Substitutions in a minibinder against UPF0235 protein EPO31_15865

The target was UPF0235 protein EPO31_15865, from an unclassified gammaproteobacterium, and the sequence used may be one domain of it.

Target sequence: MSSNEDLNNKGWFRSERDTLYLSIQIQTRAGKDEIAGIRNGRLLIRIKTPPVDSKANLRLLEFLAERLHVPRSRLKIVQGEHNRYKVVAVSECGIIDPGVVLL

The site consisted of loops and short stretches of helix, with several hydrophobic side chains near the target's C-terminus. Against it lay a helical minibinder of 86 residues.

Starting binder sequence: SEELKEIIKELKRIQKRLFQILYSLAYEANKLEEKDPNSIALKILEFFISIIMKILAVIRKILKALEEEAEEEEEEEEEEEEEEEQ

Predicted starting complex, target first:
Amino acid sequence: MSSNEDLNNKGWFRSERDTLYLSIQIQTRAGKDEIAGIRNGRLLIRIKTPPVDSKANLRLLEFLAERLHVPRSRLKIVQGEHNRYKVVAVSECGIIDPGVVLL
Amino acid sequence: SEELKEIIKELKRIQKRLFQILYSLAYEANKLEEKDPNSIALKILEFFISIIMKILAVIRKILKALEEEAEEEEEEEEEEEEEEEQ
């Protein structure tokens, strides 16, 4: 699985000042919460939740906060709140390489 | 096994401490960058941050492998117990 994931590894995140922005695609109704790799320039995350926007968003932010070891208050959906294609901002993480930490 | 579970527990403890250090150094590096982005101290901090991230990547891979092995052991033990209860 070294194809598109390797080519798009750096395109799925960016940093501005001290904020890390993650481009994400979510997939609900999963058997467990997991990071499934990089697909089409986005971090594919499977979430064990019904397809209800507010519950999926909350679960996504909880999952990412746990994986990054930061308080949930540092995470905010800044784009795609009602869309499976989302951008999540993580405050005070601009220097962190999320490919090294999450993948 | 109990040994496998203990190793996983210790590695998770180390991982947590390394993330604490990582974010502390990141905070200091951000402060230095605002003051003097060309300082030698900033270059040293950025170097240590990169090393800690590499160590965390290794720990994550090891934890993934050990947790998969522990799950396989639990599944095998459950199957053996079910067979023995007959």

In the binder's first helix, Q15 touched target H69, F19 lay against target L68, H69 and V101, and L22 met target I96. Binder Y23 hydrogen-bonded to the backbone of target L68 and contacted V70, C93 and I96. From the second helix, M53 reached target I96 and D97, and R60 reached target L102 and L103.

All structures and changes in binding described here were predicted, and none was measured. Each round was compared with the parent, meaning the best design up to that point.

Round 1. The substitution modeled was Y to R at position 27, and it appeared to leave binding unaffected. The tyrosine, in the first helix, had made no lasting contact, and the arginine sat near target R74, another positive charge. Binder E34 gained a salt bridge with target R17, but with no net benefit, so the starting design remained the parent.

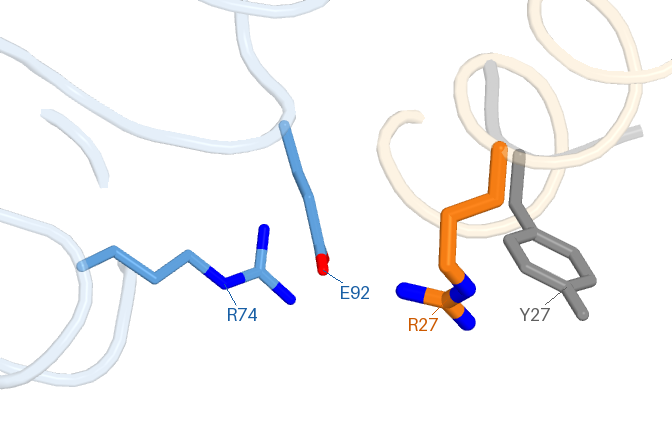
Y to R at position 27 beside target R74 and E92, with the old side chain gray, the new one orange and target residues blue. In every panel, a dashed line is a polar contact in that particular model; the discussion ignores those that don't recur across predictions.

Round 2. A to S at position 26 appeared detrimental to predicted binding. The alanine, also in the first helix, had only grazed target I95. The serine variant could not be placed reliably on the target, so there were no contacts to explain the loss, and it was discarded.

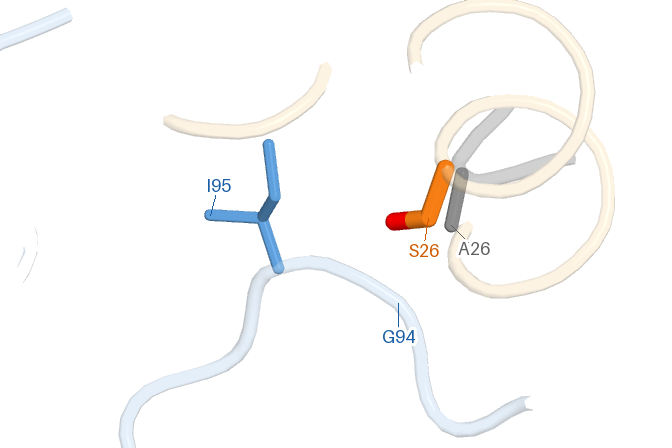
A to S at position 26, with target G94 and I95.

Round 3. Once K to R at position 61 was made, the predicted interaction stayed about as in the parent. Neither side chain at this second-helix position engaged the target consistently, and the charge was conserved. The lysine stayed.

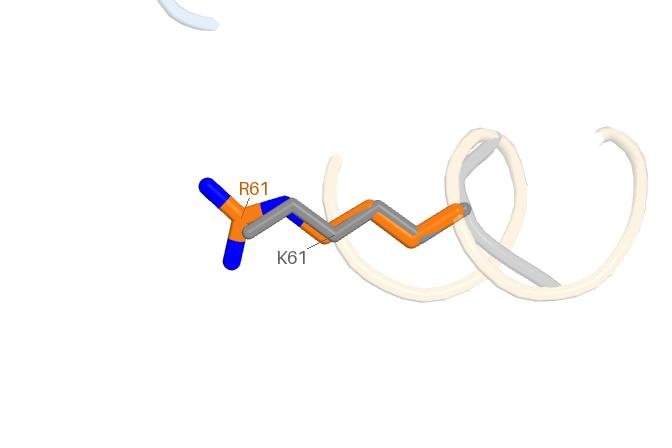
K to R at position 61, with no target residue close enough to be drawn.

Round 4. With F to M at position 19 and M to Q at position 53, predicted affinity decreased. Binder F19 had covered target L68, H69 and V101, while M53 had met target I96 and D97. The variant gave no trustworthy bound arrangement, and neither substitution could be blamed individually. The pair was dropped.

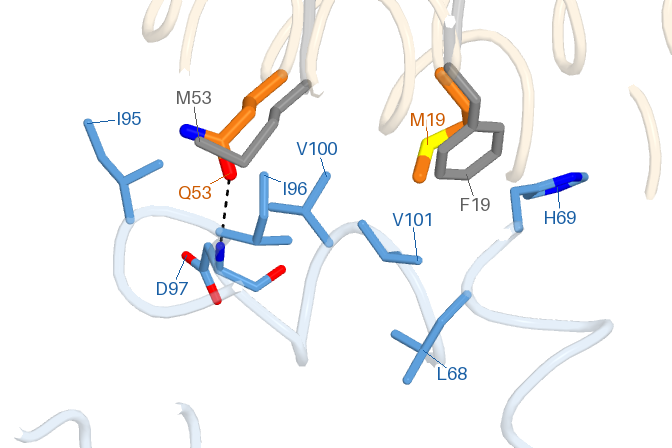
F to M at position 19 and M to Q at position 53, with target residues including L68, H69, I96, D97 and V101.

Round 5. What M to K at position 53 did to predicted binding was reduce it greatly. The methionine had rested against target I96 and D97, whereas the lysine variant's placement was too uncertain to interpret. Despite the acidic D97 nearby, burying a charge beside I96 may have been costly. The parent was kept.

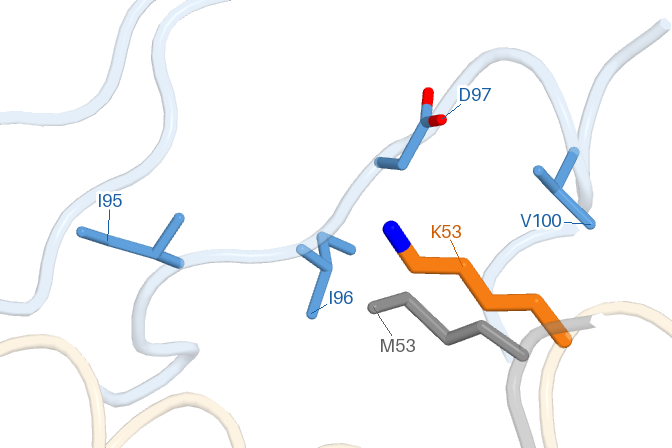
M to K at position 53, with target I95, I96, D97 and V100.

Round 6. Y to R at position 27 together with M to Q at position 53 tended to improve modeled binding. Binder R27 again sat near target R74. Binder Q53 kept the contact with target I96, added one with V101 and hydrogen-bonded to the backbone of D97, using an uncharged amide that methionine lacks. Since R27 alone had changed little, the glutamine was the likelier contributor, though it was not tested alone. This variant became the parent.

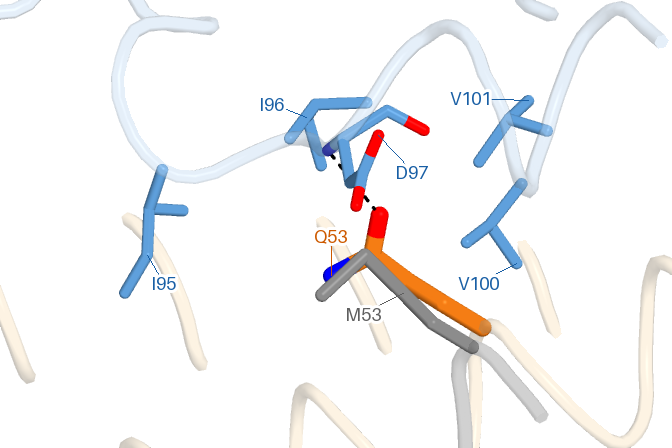
M to Q at position 53, with target I95, I96, D97, V100 and V101.

Round 7. The substitution modeled was R to H at position 60, and it appeared to impair binding. In the parent, this second-helix arginine hydrogen-bonded to the backbone of target V101 and L103 and leaned against L103. Histidine only brushed target R67, L102 and L103, probably lacking the reach for those bonds. It was not kept.

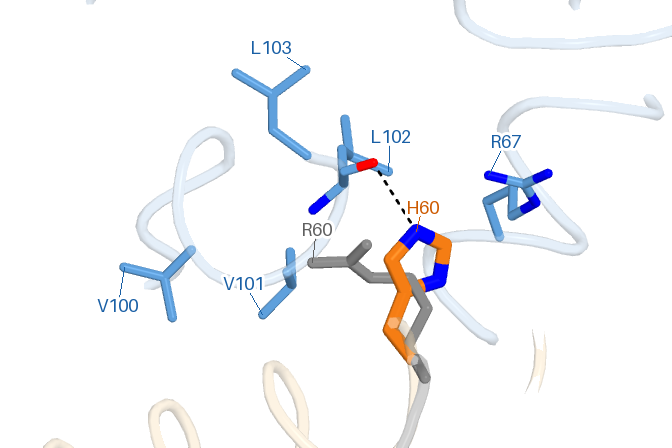
R to H at position 60, with target R67 and V100 through L103.

Round 8. R to T at position 60 appeared harmful to predicted binding. The short, branched threonine held no contact with the target, so both the backbone bonds and the contact with target L103 were lost. The arginine stayed.

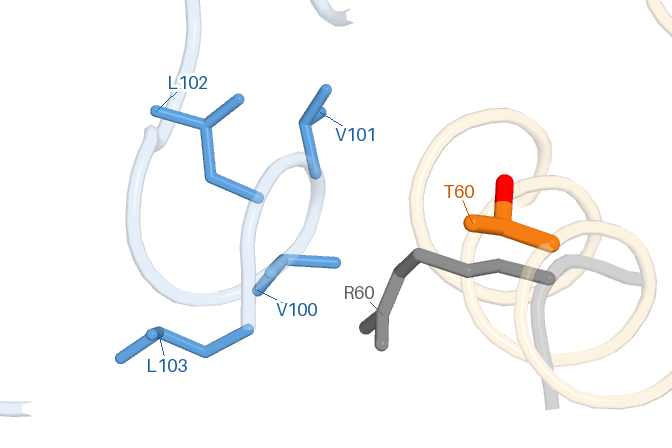
R to T at position 60, with target V100 through L103.

Round 9. Once R to Q at position 60 was made, the predicted interaction was severely undermined. Glutamine can donate hydrogen bonds, but it merely skimmed target R67 and made none to V101 or L103. Polarity without arginine's length and charge seemed insufficient, and the parent stood.

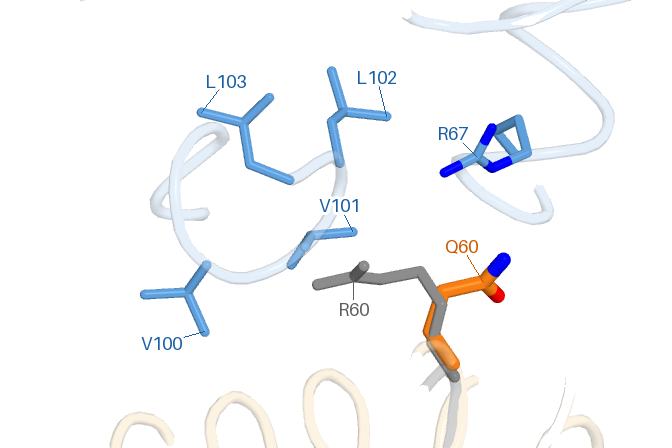
R to Q at position 60, with target R67 and V100 through L103.

Round 10. With R to F at position 60, predicted affinity decreased sharply. The ring settled against target R67 instead of L103, and it had no donor for the target backbone. Bulk apparently could not replace those bonds, and the variant was dropped.

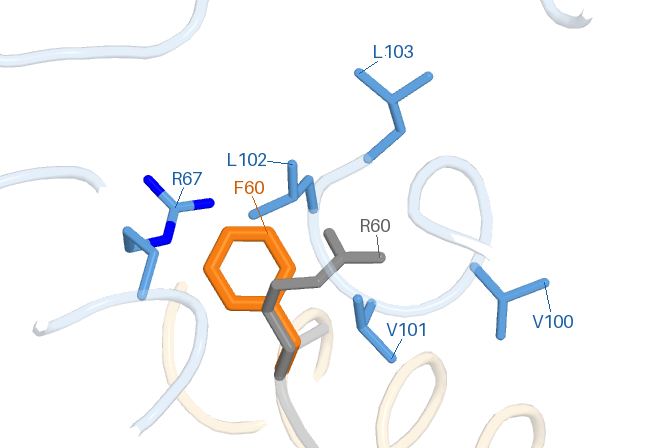
R to F at position 60, with target R67 and V100 through L103.

Round 11. What R to D at position 60 did to predicted binding was weaken it greatly. Aspartate kept none of the arginine's contacts. Short and negatively charged, it was presumably a poor partner for the backbone oxygens at the end of the target chain, and it was rejected.

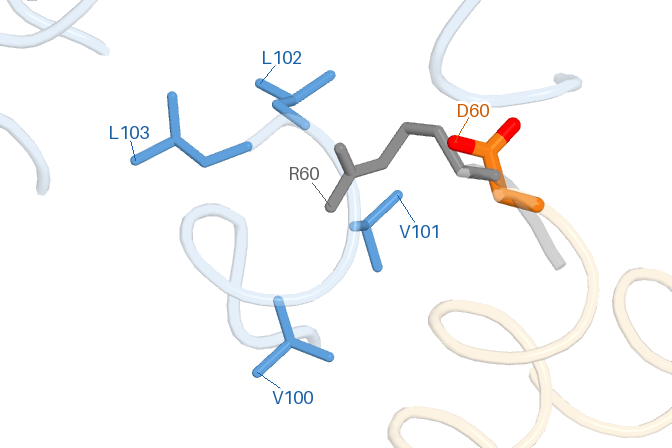
R to D at position 60, with target V100 through L103.

Round 12. R to F at position 27 tended to leave modeled binding alone. It removed the positive charge near target R74, but the phenylalanine found no stable partner. As in round 1, the side chain here seemed to matter little, and R27 was retained.

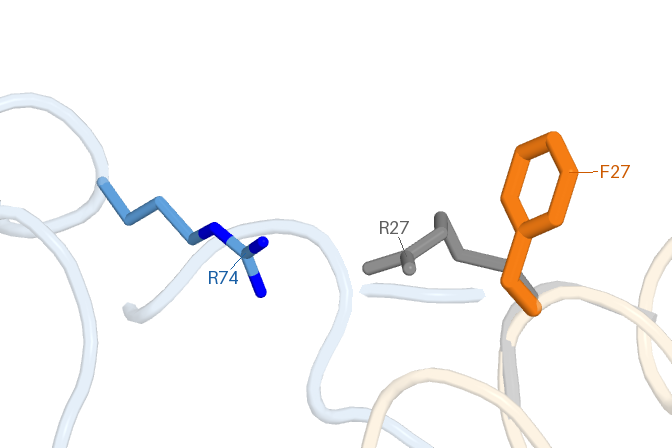
R to F at position 27, with target R74.

Round 13. The substitution modeled was R to M at position 60, and it appeared to impair binding severely. Methionine was long and flexible enough to touch target V101, but it made neither backbone bond. Taken with the earlier replacements, this suggested that the position needed both reach and a hydrogen-bond-donating tip. The parent was unchanged.

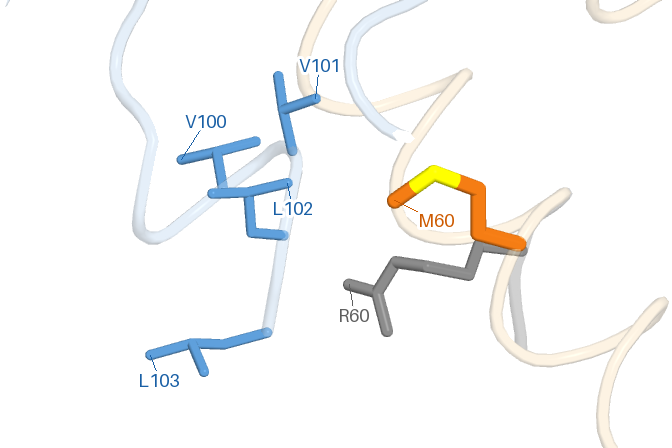
R to M at position 60, with target V100 through L103.

Round 14. A to S at position 26 appeared beneficial to predicted binding. Where alanine had grazed target I95, serine hydrogen-bonded to its backbone and fitted against G94, as a small hydroxyl-bearing residue can beside a loop. Binder R27 also gained contacts with target D18 and E92, and binder N30 bonded to the backbone of target R17. The same substitution had lost in round 2, so its value seemed to depend on a parent already carrying R27 and Q53. It was carried forward.

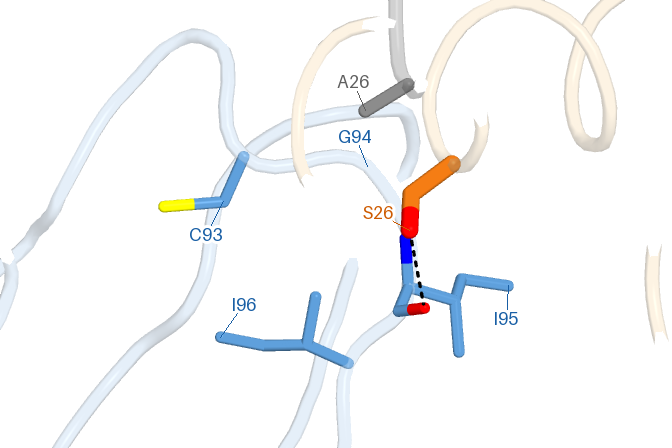
A to S at position 26, with target C93, G94, I95 and I96.

Round 15. Once K to R at position 16 was made, the predicted interaction was essentially preserved. This first-helix lysine had lain against target H69, and arginine touched it only lightly. That contact seemed to contribute little, and K16 stayed.

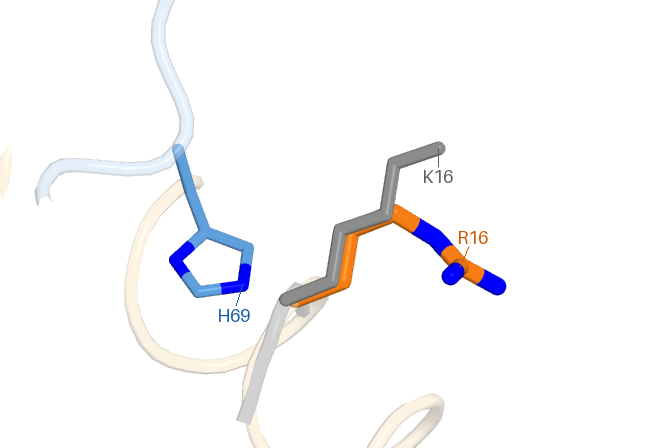
K to R at position 16, with target H69.

Round 16. With L to F at position 22, predicted affinity decreased steeply. Both side chains met target I96, and binder A57 gained a contact with target V100. However, binder Y23 lost target I96, and binder S26 lost both its contact with G94 and its bond to I95. The larger ring probably pushed the first helix away from this loop, and leucine was kept.

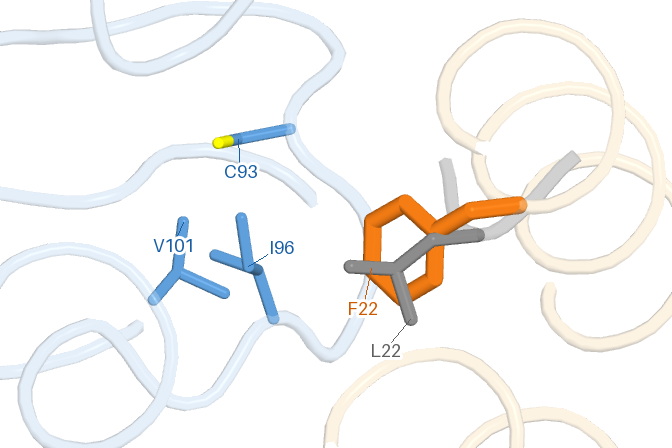
L to F at position 22, with target C93, I96 and V101.

Round 17. What F to M at position 19 did to predicted binding was improve it. Methionine gave up target L68 but kept H69 and V101. Binder Q15 and R60 gained contacts with target V101 as Q53 lost its own, and binder L56 reached target V100. The flexible side chain may have let both helices settle around these valines. Since it had been in the losing pair of round 4, that benefit probably depended on the surrounding sequence. This variant became the parent.

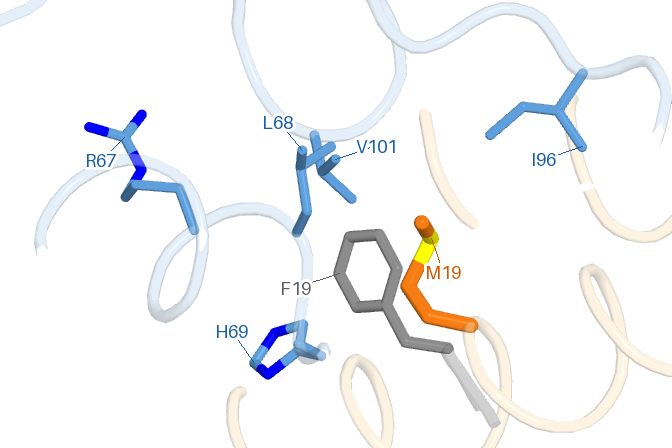
F to M at position 19, with target R67, L68, H69, I96 and V101.

Round 18. M to F at position 19 together with L to I at position 25 tended to worsen modeled binding. The ring regained target L68, and binder Q53 picked up target I96, V100 and V101. However, binder Q15 lost target V101, L56 lost target V100, and Q20 lost a bond to the backbone of target H69. Neither residue at position 25 engaged the target. Round 17 pointed to the restored phenylalanine as the cause, although an effect of isoleucine could not be excluded. The parent was kept.

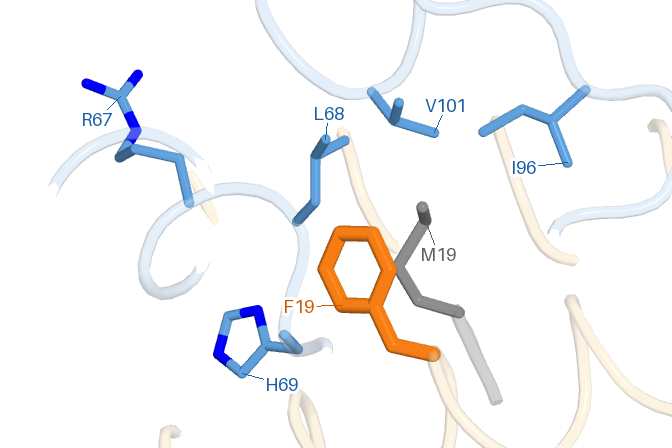
M to F at position 19, with target R67, L68, H69, I96 and V101.

The best design came from round 17 and differed from the start by carrying M19, S26, R27 and Q53. It was predicted to bind far better, with a confidently modeled interface.

Final binder sequence: SEELKEIIKELKRIQKRLMQILYSLSREANKLEEKDPNSIALKILEFFISIIQKILAVIRKILKALEEEAEEEEEEEEEEEEEEEQ

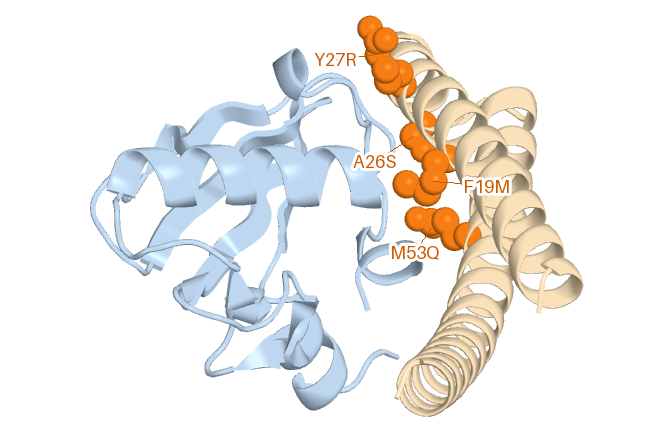
The whole final complex, with the target pale blue, the binder pale orange and the side chains that differ from the start shown as orange spheres.

For this target, the predictions favored compact hydrophobic contacts bordered by hydrogen bonds to its backbone. On the first helix, that meant a flexible methionine at 19 against target H69 and V101, leucine at 22 against target I96, and a small serine at 26 bonding to target I95. The gains at 19 and 26 appeared only once R27 and Q53 were present. Binder Y23, never varied, bonded to target L68 and also covered I96. Binder R27, N30 and E34 added polar contacts with target R17 and D18, although position 27 had tolerated aromatic residues earlier.

On the second helix, the predictions favored uncharged glutamine at 53, bonding to the backbone of target D97, and arginine at 60, which outperformed every replacement tried. In the final model, that arginine lay against target V100, V101 and L103, near the like-charged R67, while binder K64 supplied the backbone bond to L103. Conservative swaps at 16 and 61 offered nothing. The changes to avoid, on these predictions, were phenylalanine at 22, lysine at 53 and any loss of the arginine at 60.